User: The target is a GyrI-like small molecule binding domain-containing protein from Undibacterium: MKNKKLHTNEHASSQFAPHGSISIRREDSIIYYEIAGPFNLEVIKAFARTVAALLSHWTPDTPFVTVSNWSLSMMTSPDALAAYGQVLQKGRAHFPKEVMNIWYLPEEIEGYRIMLPKWQALYEVHGYPLEIVNTSEQAQQRAAWHLEYATRNLPTPEKN
The starting design is a 63-residue minibinder: MNILEEPFEDTLKDLKKEGDISKQKEIVKRYKKAVDFMADDDEKEIAKRHLKYLEEYVEKNEK

Structure prediction before any mutation:
Amino acid sequence: MKNKKLHTNEHASSQFAPHGSISIRREDSIIYYEIAGPFNLEVIKAFARTVAALLSHWTPDTPFVTVSNWSLSMMTSPDALAAYGQVLQKGRAHFPKEVMNIWYLPEEIEGYRIMLPKWQALYEVHGYPLEIVNTSEQAQQRAAWHLEYATRNLPTPEKN
Amino acid sequence: MNILEEPFEDTLKDLKKEGDISKQKEIVKRYKKAVDFMADDDEKEIAKRHLKYLEEYVEKNEK
Repeated sequence: MKNKKLHTNEHASSQFAPHGSISIRREDSIIYYEIAGPFNLEVIKAFARTVAALLSHWTPDTPFVTVSNWSLSMMTSPDALAAYGQVLQKGRAHFPKEVMNIWYLPEEIEGYRIMLPKWQALYEVHGYPLEIVNTSEQAQQRAAWHLEYATRNLPTPEKN
Repeated sequence: MNILEEPFEDTLKDLKKEGDISKQKEIVKRYKKAVDFMADDDEKEIAKRHLKYLEEYVEKNEK
């Protein structure tokens, strides 16, 4: 059961490295999420609270993209997935200018093969575009591409 | 702990610096959207009380 990945998480020596941590930063039209699984119901509630805090200081009225950098695990309990669906549902009204959600999601992450289809289906059900890339460089390239197209008033491909 | 406590204080500070009622209303609307996003739990109820305070502040300034 114990994963052998050499994970010396300096945040583990502090209160910032409990399982299921999320941080958000905004750089102009890119919202960066740093996501360290696994995900239980509490992680999803924390995610929603963090998004609420972002909304308290930002009016998302121009095109933007999100970039989520996944680490550690994708393992997600069924109740956490359901709760995330509620977050996505609320998000439709709050983030109408969101153009694309981009996931930097390394294939070696724990639970990748089991959980990825479930997450993809959840995004599809709620009508969220999702793009998955294997490197941080790809995430940056795709974010720039989608922002450039949206800024030029060209429709982006709607793809699940 | 309520994640919107610091944002509440920041919002109130912004309201105190803003003299234009229309802009004050937009500042409060931003906080309202944040509260609306929260899960329906005890923290959201606290944030709703913060929101009510901000709305009343702007309302009093309209006079």
Where do they meet?

Model: All structures and outcomes here are computed, not measured. The site spans two helical stretches of the target, I44 to H57 and A83 to H94, and adjoining loops. Binder F37 sits among target V51, L55, V87, K90, H94 and F95, with binder A34 nearby against target A52, L55 and S56. The binder's first helix lies along target R49, A52, A53 and S56.

User: The first trial changes the binder by A34F/F37W. Is binding enhanced?

Model: No, it is predicted to be diminished. Both changes enlarge side chains in the second helix that already touch the target, and no reliable pose emerges. Crowding is plausible, though neither change is tested alone.

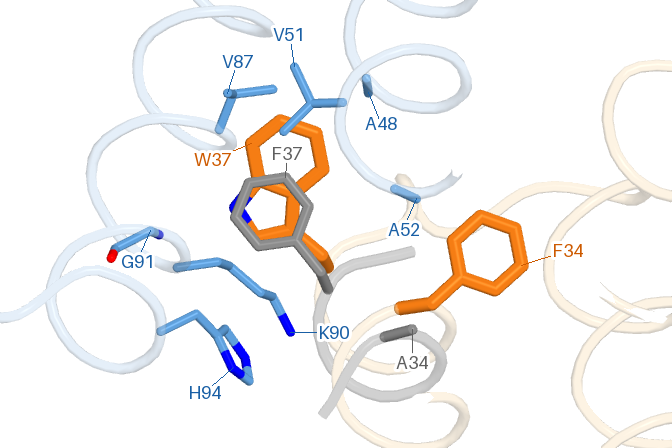
A34F/F37W near target V51, A52, V87 and H94, with old side chains gray, new ones orange and target residues blue. Dashes in these pictures mark polar contacts in a single prediction; the discussion ignores those that don't recur across predictions.

User: Does P7Y/D36Y push affinity up or down?

Model: Neither, the model suggests. The pose differs, however: binder position 7 leaves target S56 for M75, E110 and I114, hydrogen bonding to E110. Position 36 loses its faint contact with target K90 and H94. This says little about the original site, and the starting design stays.

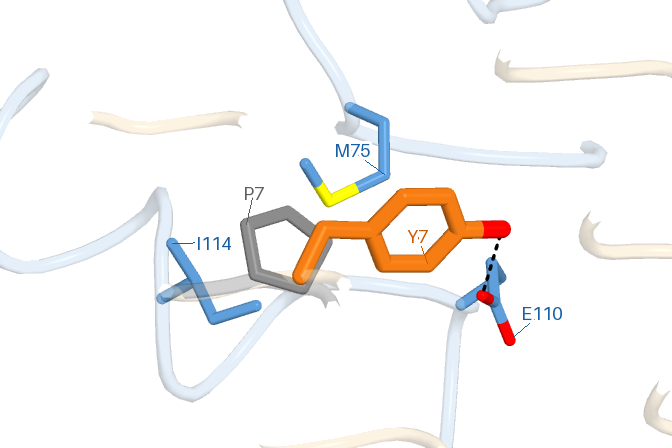
P7Y by target M75, E110 and I114, with the old binder laid onto the new pose.

User: How does D10E/D36V change affinity?

Model: It probably lowers it, in the prediction. Binder D10 only grazes target H57, and D36 grazes target K90 and H94, yet the variant cannot be placed with confidence. Such faint contacts don't explain the loss.

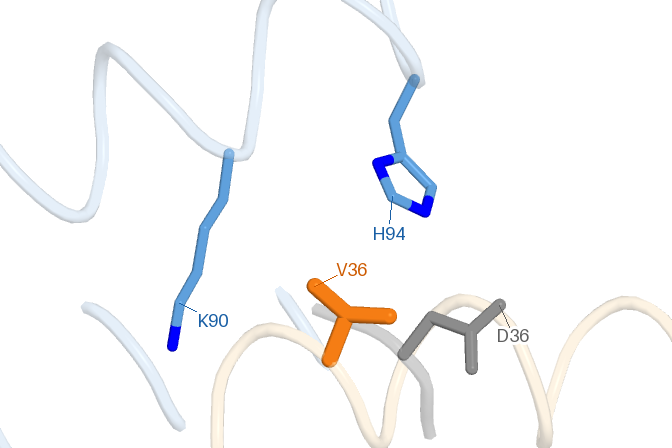
D36V beside target K90 and H94.

User: Briefly, what is the expected effect of R30E/D36E?

Model: It is expected to diminish binding. Binder R30, in the second helix, hydrogen bonds to the backbone of target S56 and rests against H57 and W58. Glutamate cannot donate that bond, which may be why the pose becomes uncertain, although the longer acid at 36 could contribute.

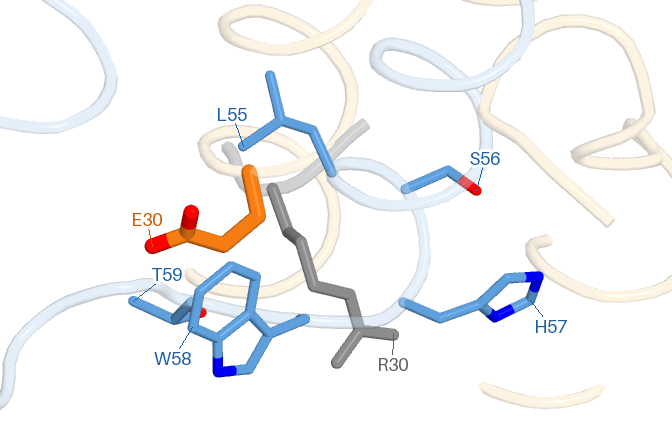
R30E near target S56, H57 and W58, with the variant laid onto the earlier pose.

User: Does A34Y/F37W enhance binding?

Model: No, predicted binding is diminished, again without a dependable pose. Tyrosine, like phenylalanine, may be too large for the alanine's place against target A52, L55 and S56. Both trials share F37W, though, so the tryptophan alone could be responsible.

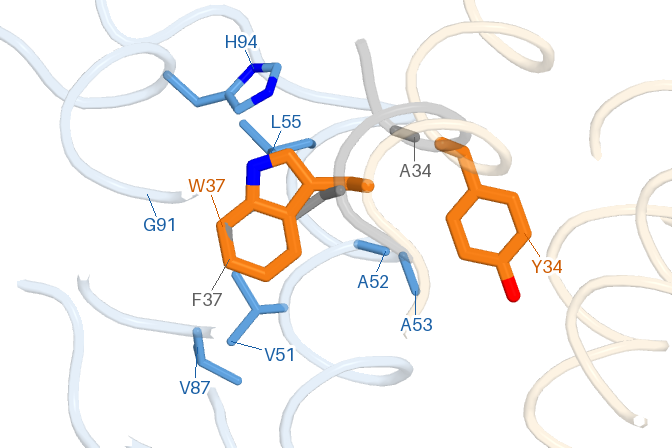
A34Y/F37W among target V51, A52, L55, V87 and H94.

User: Would E43H move affinity up or down?

Model: Up, by a large predicted margin, making this the best design so far. In the binder's third helix, E43 forms a salt bridge with target R49; histidine gives up the bridge but still lies against the arginine. Meanwhile binder I3 gains target T50 and A53, and binder P7 gains A53. This lone change earns the credit, perhaps by letting the first helix settle closer.

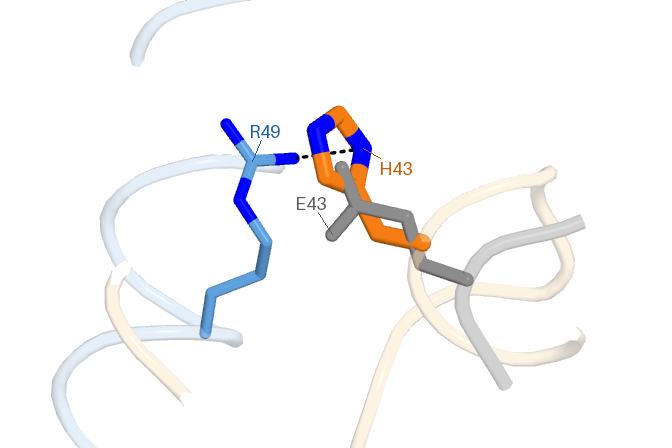
E43H beside target R49.

User: What does R30D/A39K do to affinity?

Model: It probably lowers it sharply, and the model finds no trustworthy pose. Aspartate cannot supply binder R30's hydrogen bond to the target S56 backbone. Binder A39, in a loop, touches target K45, so lysine there would bring like charges together. Either could hurt.

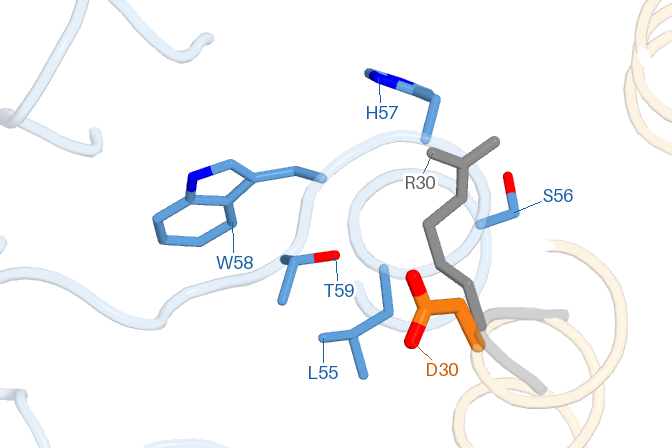
R30D near target S56, H57 and W58, with the variant laid onto the earlier pose.

User: What should I expect from K33Q/D36L?

Model: Expect much weaker binding, with no settled pose. Binder K33 only brushes target L55 and H94, while D36 makes a backbone hydrogen bond to target K90. Leucine could in principle keep a backbone bond, so the contacts leave this loss largely unexplained.

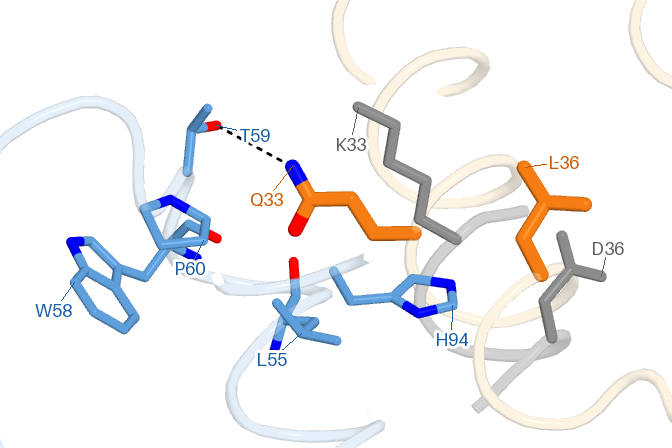
K33Q/D36L near target L55, W58 and H94.

User: Is binding enhanced by L4M/P7N?

Model: Yes, it is predicted to be enhanced, and both changes carry forward. At binder position 4, flexible methionine extends the leucine's contact with target A53 to R49 and A52. N7 keeps the proline's contact with A53 and adds hydrogen bonds to target S56 and H57. Either may anchor the first helix better. Elsewhere, binder D36 gains a hydrogen bond to target H94, while F37 loses its backbone bond to target K90.

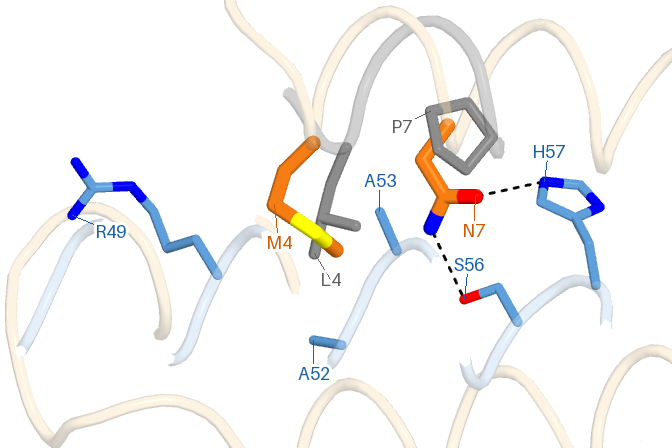
L4M/P7N along target R49, A52, A53, S56 and H57.

User: Does D10E/A39I send affinity up or down?

Model: Up, by prediction, giving a new best design so far. Binder A39 has only slight contact with target K45 and A48, whereas isoleucine nestles against both and reaches V87 and K90. Binder D40 also takes over from D41 in a salt bridge with target R49. Binder E10 merely skims target M1 and H57, so nonpolar filling by I39 is the likelier cause, though it isn't isolated.

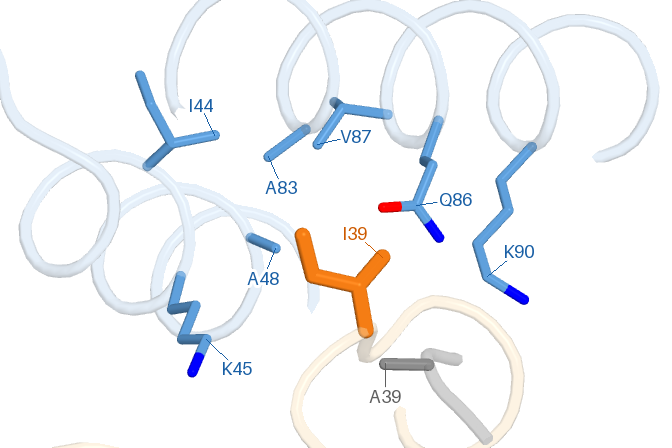
A39I among target K45, A48, V87 and K90.

User: How does I3G/F37L affect affinity?

Model: It probably lowers it greatly, according to the model. Glycine gives up binder I3's contacts with target L6, R49, T50 and A53, making only a backbone hydrogen bond with target E10. Binder L37 stays in the phenylalanine's pocket and touches target A52, but no longer reaches A48 or V87. Binder M4 also loses target A52 and A53. Both changes remove nonpolar bulk, which plausibly loosens the fit.

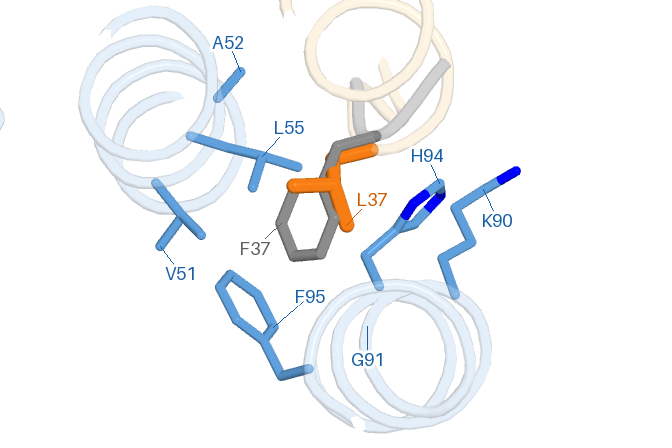
F37L among target V51, L55, K90, H94 and F95.

User: In short, what is expected of D14F/R30L?

Model: It is expected to diminish binding greatly. Binder position 14 has no lasting target contact before or after. At 30, leucine loses the arginine's hydrogen bond to target S56 and its contact with W58, with nothing steady in return. That is the visible loss, though exposed phenylalanine at 14 could also matter.

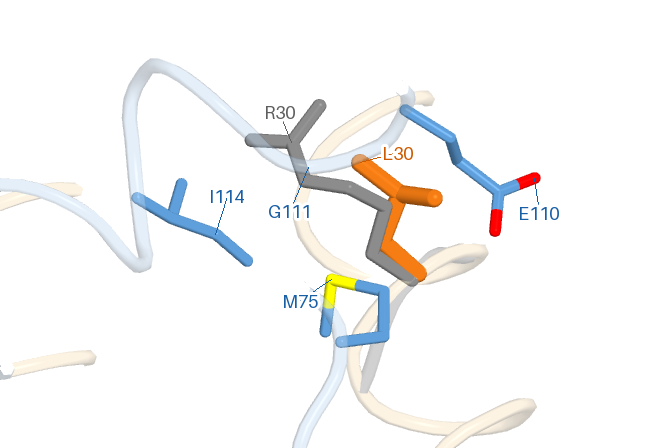
R30L with target M75, E110 and I114, the old binder laid onto the new pose.

User: Is R30T/H43D an enhancement?

Model: No, modelled binding is diminished. Binder T30 touches target S56 but lacks the arginine's backbone bond and its reach to W58. Binder H43, which by now hydrogen bonds to target R49, gives way to an aspartate that forms a salt bridge instead, and M4 slips off target A52 and A53. As with E43, an acid here may seat the first helix less well, but R30T clouds the comparison.

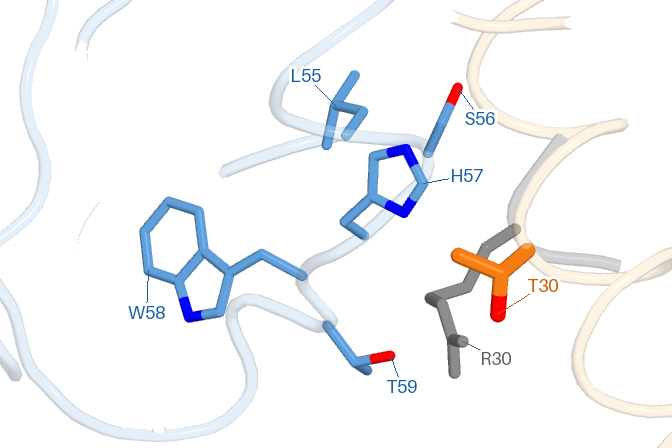
R30T near target S56, H57 and W58.

User: Up or down for M4F/D14M?

Model: Down, steeply, in the prediction. Binder F4 keeps target A52 and A53 but loses the methionine's contact with R49, while position 14 stays clear of the target. In the binder's loop, I39 loses target K90, and D40 loses close contact with target K45 and R49. The rigid ring may shift the binder, although D14M cannot be excluded.

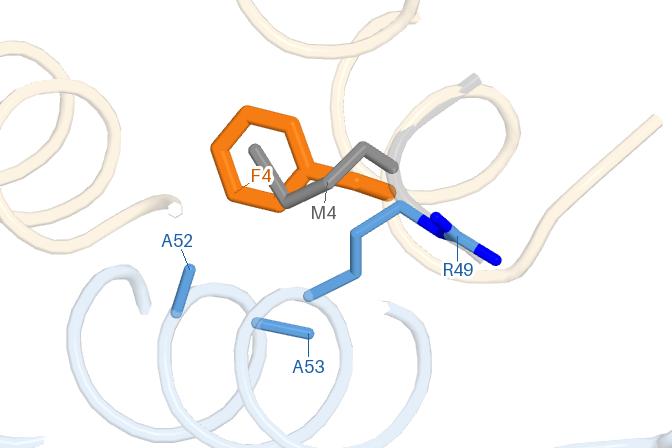
M4F against target R49, A52 and A53.

User: How does I3V/N7A change affinity?

Model: It probably raises it, the model indicates, and this becomes the best design so far. Binder V3 keeps target R49 and A53 while releasing L6 and T50. Binder A7 keeps target A53 but drops the hydrogen bonds to S56 and H57, so those look dispensable. In the second helix, R30 regains target H57, Y31 meets target S56, and K33 makes a backbone hydrogen bond to target H94. Smaller side chains may let both helices settle, and alanine also favors helix formation.

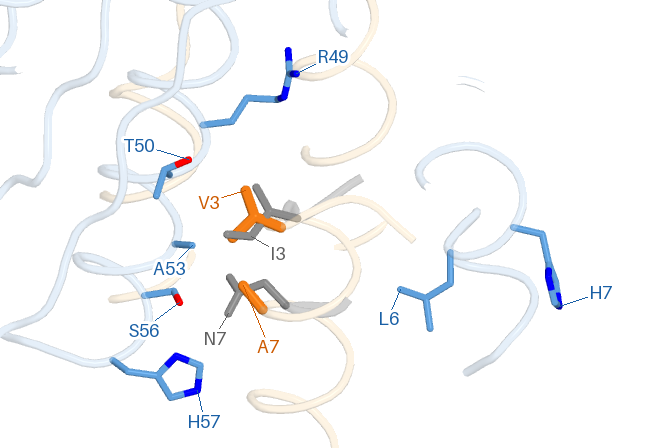
I3V/N7A along target R49, A53, S56 and H57.

User: What is the expected effect of V3Y/F37Q?

Model: It is expected to weaken binding severely, leaving no credible pose. Binder F37 fills a largely nonpolar pocket that includes target A48, V51, L55, V87 and F95, where polar glutamine is probably a poor match. Tyrosine may also be too bulky for binder V3's place against target R49 and A53.

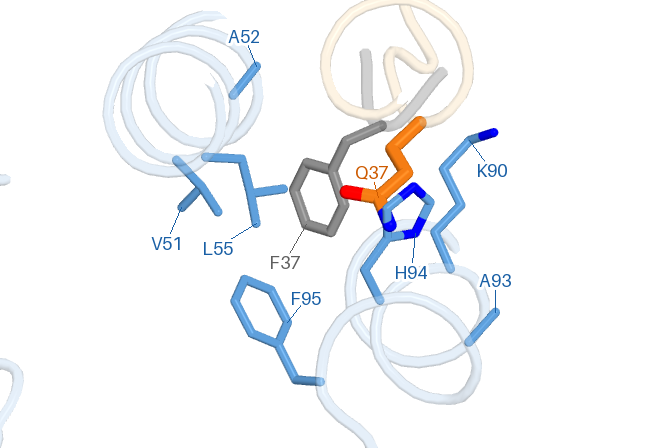
F37Q near target V51, L55, H94 and F95, with the variant laid onto the earlier pose.

User: Does R30L/D40L enhance binding?

Model: No, it is predicted to be greatly diminished. Binder L30 still touches target S56 and H57 but loses the backbone hydrogen bond and W58. Binder L40 keeps target K45 but forfeits the salt bridge with R49. The backbone bonds from binder K33 and D36 to target H94 and K90 disappear too. Nonpolar contact apparently cannot replace these polar links.

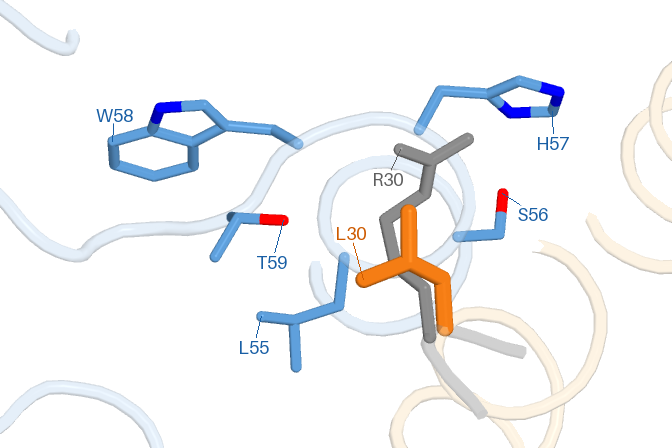
R30L near target S56, H57 and W58.

User: Which design is best overall, and what does this target want?

Model: The best carries I3V/L4M/P7A/D10E/A39I/E43H and is predicted to bind far better than the start, with a confidently modelled interface: MNVMEEAFEETLKDLKKEGDISKQKEIVKRYKKAVDFMIDDDHKEIAKRHLKYLEEYVEKNEK

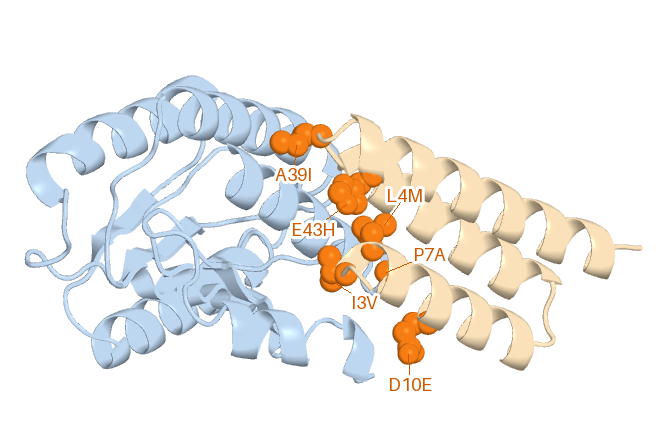
The final complex, with the target pale blue, the binder pale orange and side chains that differ from the start as orange spheres.

The predictions favor phenylalanine at binder position 37, in the pocket around target V51, L55, V87 and F95, with small A34 beside it and nonpolar I39 reaching target A48 and V87. Along target R49, A52 and A53, they favor a compact branched residue at binder position 3, flexible methionine at 4 and alanine at 7. The favored polar anchors are binder R30, bonding to the target S56 backbone, and binder D40 and H43, both engaging target R49. Binder K33 and D36 are best retained beside target H94 and K90.

The predictions discourage replacing binder R30 or F37, placing aromatic rings at 3, 4 or 34, stripping position 3 to glycine, putting lysine at 39, or using an acid at 43 despite its salt bridge. Only E43H is tested alone, so the other preferences are inferences from paired changes.